The target is a helix-turn-helix domain-containing protein from Francisella.

Target sequence: MKSKTQMILEHLQRGDTLSTWEAIQLYKSTRLPAVVKVLSNRGYQIENISPSKNRFGVYRLIKSKNNQTQH

Starting antibody Fv, numbered sequentially along each chain: VH: QVQLQQSGPGLVKPSQTLSLTCAISGDSIDSVGTDSNWIRQSPSRGLEWLGRIKLFFFWTNDYALSVKSRITINPDTSKNQFSLQLNSVTPEDTAVYYCARNDRSPPGRYYIWGQGTLVTVSS VL: DIQMTQSPSSLSASVGDRVTITCRASQTVSFFLAWYQQKPGKAPKLLIYAADKLQSGVPSRFSGSGSGTDFTLTISSLQPEDFATYYCQQRYTGYTFGQGTKVEIK

Nothing here was measured in a lab: both the structures and the effects of the substitutions are computer predictions.

Under VL A50W, predicted affinity for the target fell far below that of the reference (the best design so far, here the starting antibody). VL A50 sat in CDR-L2 and only grazed the target's helix residues Q13 and R14. With tryptophan there, the mutant could not be placed on the target with any confidence, so it offered no new contacts to read. A plausible inference is that the gap beside the helix had room for a methyl group but not for an indole ring.

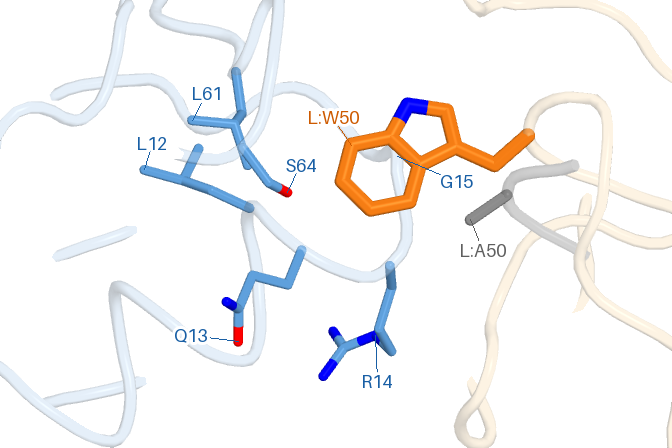
VL A50W near target Q13, R14 and G15, with the old side chain in gray, the new one in orange and the target's residues in blue. Dashes in these pictures mark polar contacts in a single prediction; the discussion ignores those that don't recur across predictions.

VH F58I made predicted binding no different, and the reference stayed as it was. In CDR-H2, the ring of VH F58 had rested against the target's loop residue F56. Isoleucine gave up that contact and only brushed target R55, while elsewhere VH R109 came to lie against target D16. Either the pairing of the two rings was worth little, or the new contact made up for it.

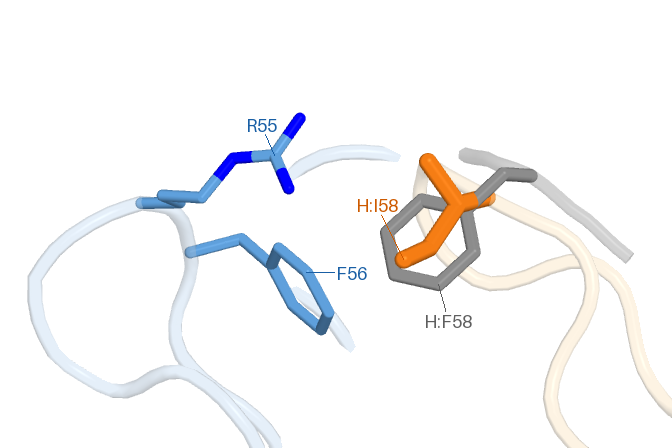
VH F58I beside target R55 and F56.

Upon VL A50Y, the complex was predicted to form much less readily. The light touch of alanine on target Q13 and R14 gave way to a model with no reliable binding position. Tyrosine is smaller than tryptophan and carries a hydroxyl, but it still puts a rigid aromatic ring where a methyl group had been. Crowding was again the likeliest explanation.

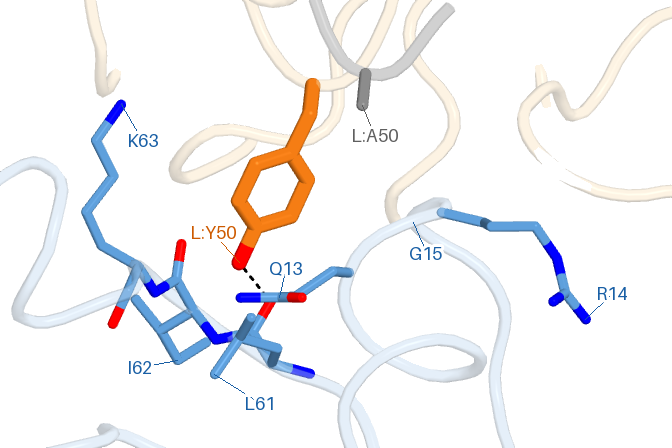
VL A50Y with target Q13, R14, G15 and L61.

Scoring VL A50G suggested much poorer binding in the model. Glycine kept no consistent contact with the target, where alanine had at least reached Q13 and R14. So small a lost contact hardly accounts for so large a drop. Glycine also frees the backbone, however, and the alanine may have been helping to hold CDR-L2 in shape. Smaller was evidently not safer at this position.

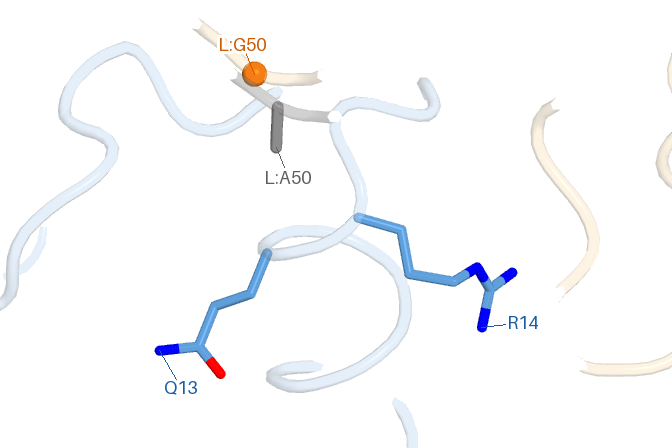
VL A50G next to target Q13 and R14.

Under VL Y92D, computed affinity went down. VL Y92, in CDR-L3, had held the target's strand residue R60 in two ways, with a hydrogen bond from its backbone and with its side chain lying against the arginine. Aspartate kept the hydrogen bond but lost the packing. The antibody also shifted on the target, and VH F57 picked up a contact with target F56. An acid might seem the natural partner for arginine, yet no salt bridge appeared. The broad face of the tyrosine probably suited R60 better than a short, charged side chain did.

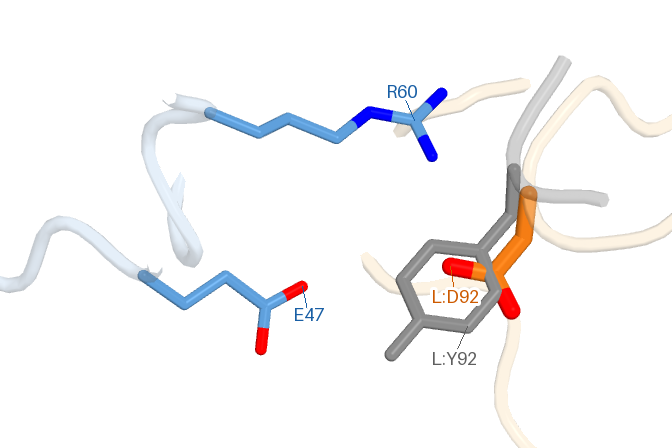
VL Y92D with target R60 and E47.

VH R104S made predicted binding stronger, and this mutant became the reference. The arginine in CDR-H3 had found no lasting partner on the target. With serine there, the backbone of the residue hydrogen-bonded to target R14, and the residue also nestled against target D16, although VH F58 lost its contact with target F56. Because the new bond came from the backbone, the benefit may have lain mostly in removing the arginine. A long, positive side chain near the equally positive R14 could have kept the loop from settling in.

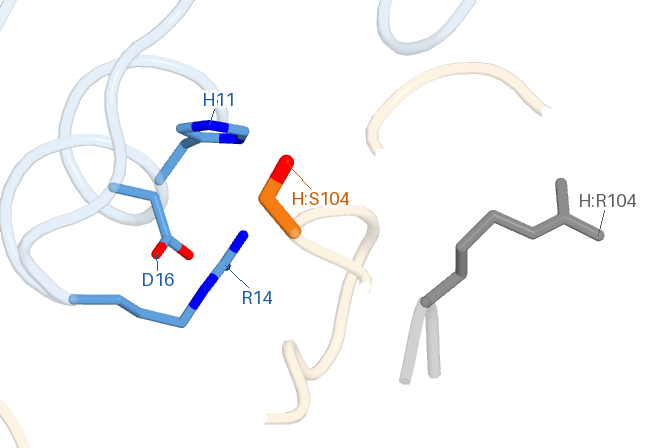
VH R104S near target H11, R14 and D16, with the old binder laid onto the new pose.

Upon VL F32Y, the complex was expected to form more readily, and the substitution was carried forward alongside VH R104S. In CDR-L1, VL F32 had packed against target G15 and R60. Tyrosine preserved both contacts, extended them to target L61 and made a hydrogen bond to the L61 backbone. Next door, VL F31 lost touch with target I62. Tyrosine is just phenylalanine with a hydroxyl, so the gain probably came from keeping a ring that already fitted and adding a polar group within reach of the target's main chain.

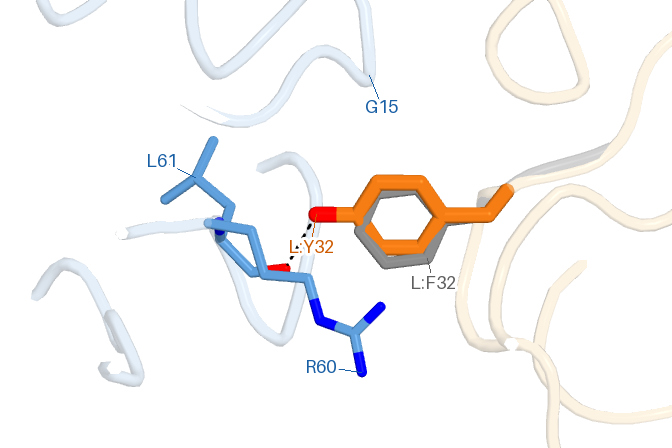
VL F32Y against target G15, R60 and L61.

Scoring VL K53L pointed to far poorer predicted binding. This CDR-L2 lysine had only skimmed target Q13, and leucine skimmed both Q13 and R14. The contacts did not explain the drop. Trading a flexible, charged side chain for a branched, greasy one may have been costly at the rim of the interface, but that is a guess.

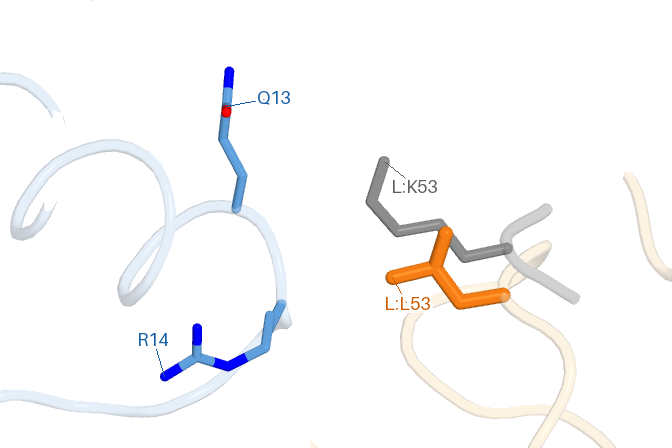
VL K53L beside target Q13 and R14.

Under VL F31Y, modelled affinity dropped steeply. VL F31, in CDR-L1, had lain across target G15, L61, K63 and S64. Tyrosine kept the first three, lost S64 and added a hydrogen bond to the backbone of target L12. Meanwhile, the hydrogen bond from VL S30 moved from the backbone of target I62 to that of K63. The same hydroxyl that had helped one position along seemed here to nudge the loop out of its fit. If this site was matched closely to phenylalanine, a new hydrogen bond need not have repaid the cost of making room for it.

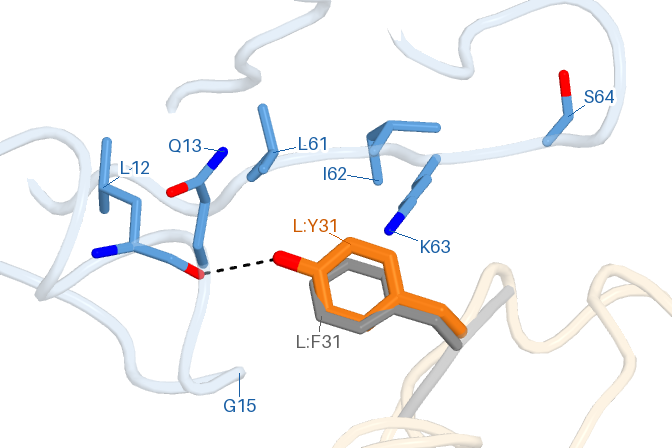
VL F31Y among target L12, G15, L61, K63 and S64.

VH F58I, made now on the reference carrying VH R104S and VL F32Y, again left predicted binding about the same and was not kept. The phenylalanine was back in contact with target F56 in this reference, and isoleucine packed against both R55 and F56. Similar outcomes in two backgrounds suggested that this spot did not need an aromatic ring, and that a branched hydrophobic side chain served about as well.

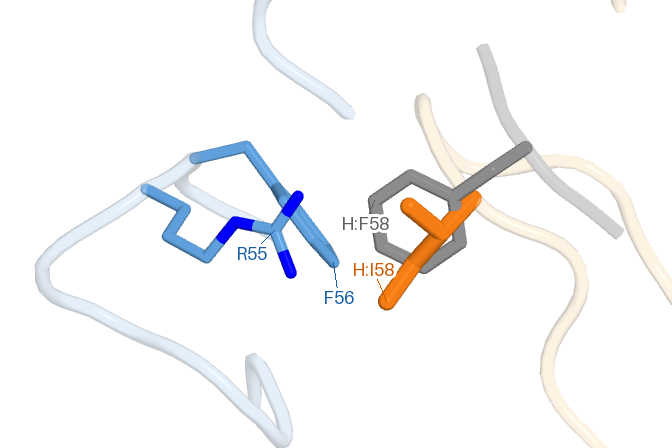
VH F58I next to target R55 and F56.

Upon VL S30D, the complex formed more readily in the prediction, and this mutant took over as the reference. The CDR-L1 serine had made a hydrogen bond to the backbone of target I62. Aspartate instead bonded to the backbones of K63 and S64 and to N67, while packing against I62, K63 and N67. A carboxylate is a good acceptor for backbone NH groups and amide side chains, which likely let it gather up this target loop. The nearby positive charge of K63 may also have welcomed an acid.

There were knock-on changes too. VL Y92 gained a further hydrogen bond to target R60, VL F31 lost its contact with target S64, and VL K53 ended up close to the like-charged target K63. Any cost from the latter two was apparently outweighed.

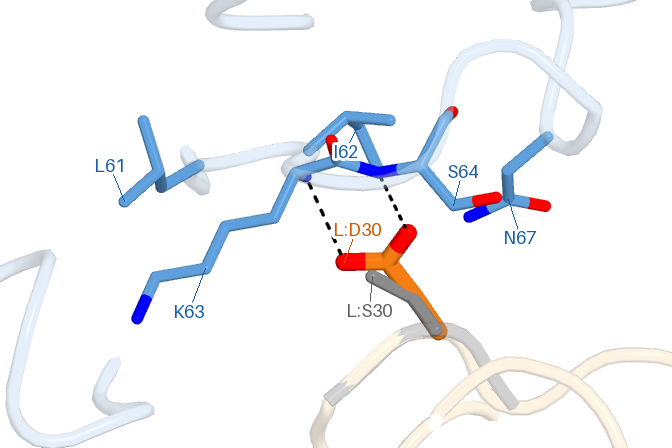
VL S30D with target I62, K63, S64 and N67.

Scoring VL A50P suggested essentially unchanged binding in the model, so alanine was retained. Proline rested against target R14, which alanine had only grazed. The framework residue VL Y49 moved from R14 to target G15, packing on it and hydrogen-bonding to its backbone. VH Y110 gained a contact with target D16, and VL K53 no longer sat close to target K63. All this rearrangement brought no net gain, but it clarified the position. Alanine and proline are both compact and nonpolar, and both restrain the backbone more than glycine does, which may be what this site required.

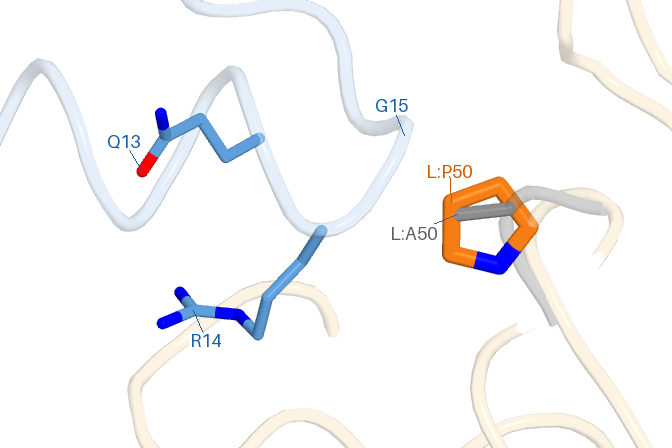
VL A50P near target Q13, R14 and G15.

Under VL F31L, expected affinity went down sharply. Phenylalanine had spanned target G15, L61 and K63 in the reference, whereas leucine reached only K63. VL Y92 also lost its recently gained hydrogen bond to target R60. Being hydrophobic was apparently not enough. Glycine has no side chain, so target G15 leaves a stretch of backbone open for a flat ring to lie on, and the shorter, branched leucine probably could not cover it.

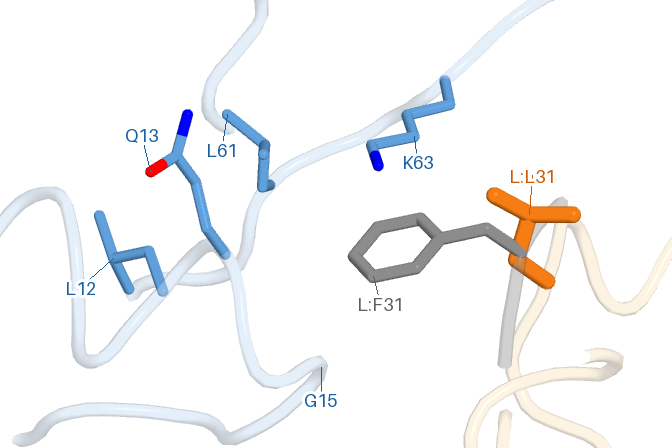
VL F31L with target G15, L61 and K63.

VL F31N made predicted binding much weaker. Like leucine, asparagine held on to target K63 alone, giving up G15 and L61, and the same bond between VL Y92 and target R60 disappeared. Its polar amide found no hydrogen bond to compensate. Taken with the tyrosine and leucine mutants, this implied a site that favored the particular length, flatness and nonpolar tip of phenylalanine.

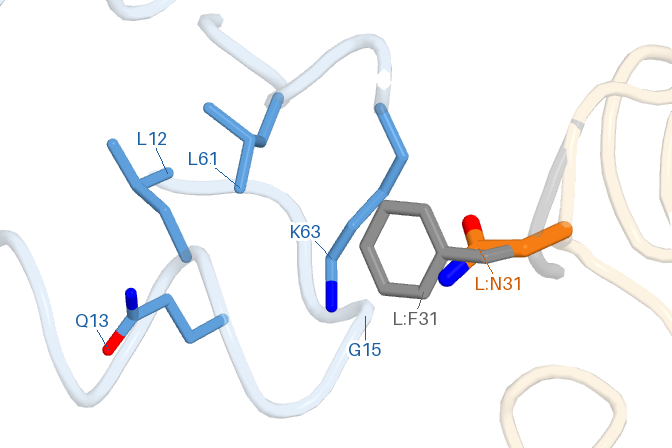
VL F31N with target G15, L61 and K63.

Upon VH K54E, the modelled complex formed far less readily. VH K54, in CDR-H2, had made a salt bridge with the target's helix residue E22. With glutamate in its place, no dependable arrangement of the two proteins emerged. The substitution removed the bridge and would have set one negative charge against another, and either could have been responsible.

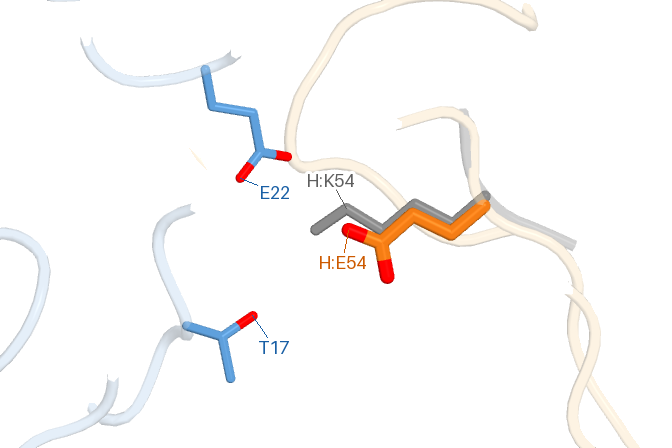
VH K54E near target T17 and E22, with the mutant laid onto the earlier design's pose.

Scoring VH K54G likewise suggested much poorer predicted binding. The salt bridge to target E22 was no longer possible, and again the model gave no trustworthy placement. Glycine brings no charge, so repulsion was not needed to produce a large loss. The simplest reading of both mutants is that the lysine itself anchored this side of the interface, although glycine may have loosened the loop as well.

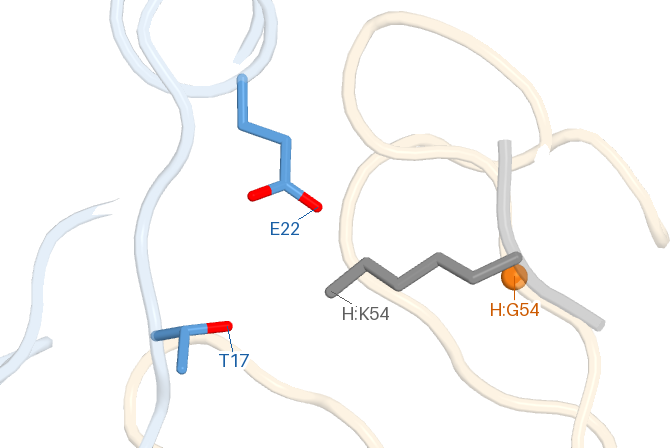
VH K54G near target T17 and E22, with the mutant laid onto the earlier design's pose.

The best design overall carried VH R104S and VL S30D/F32Y. It was predicted to bind far better than the starting antibody, and its interface was modelled with confidence.

Final sequence: VH: QVQLQQSGPGLVKPSQTLSLTCAISGDSIDSVGTDSNWIRQSPSRGLEWLGRIKLFFFWTNDYALSVKSRITINPDTSKNQFSLQLNSVTPEDTAVYYCARNDSSPPGRYYIWGQGTLVTVSS VL: DIQMTQSPSSLSASVGDRVTITCRASQTVDFYLAWYQQKPGKAPKLLIYAADKLQSGVPSRFSGSGSGTDFTLTISSLQPEDFATYYCQQRYTGYTFGQGTKVEIK

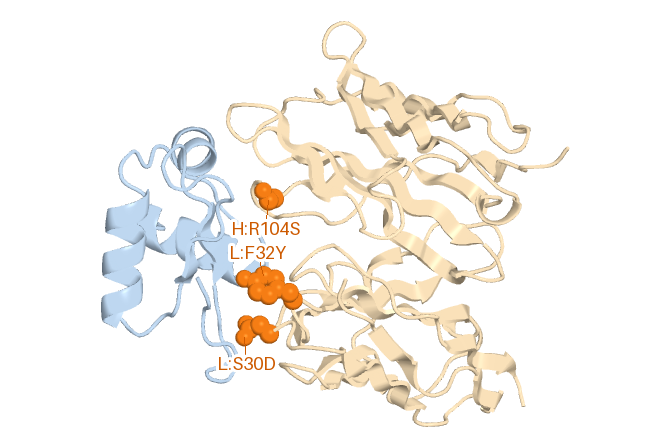
The whole final complex, with the target in pale blue, the binder in pale orange and the side chains that differ from the start as orange spheres.

Against this target, the predictions favor a binder whose CDR-L1 grips the stretch from R60 to N67 and covers G15. That means aspartate at VL 30 to accept hydrogen bonds from the target loop, phenylalanine at VL 31 to span G15, L61 and K63, and tyrosine at VL 32 to reach the L61 backbone. They also favor tyrosine at VL 92 against target R60, lysine at VH 54 opposite target E22, and a small residue such as serine at VH 104 beside target R14 and D16. VL 50 did best with compact alanine or proline, while VH 58 accepted either phenylalanine or isoleucine. Hydrophobic contacts from VH V32, L55 and F56 to the target's W21 helix and its F56 and V58 persisted from start to finish, but their importance was not tested.

The predictions argue against large rings or glycine at VL 50, against tyrosine, leucine or asparagine at VL 31, against aspartate at VL 92, and against giving up the lysine at VH 54. Leucine at VL 53 is also best avoided, for reasons the contacts left unclear.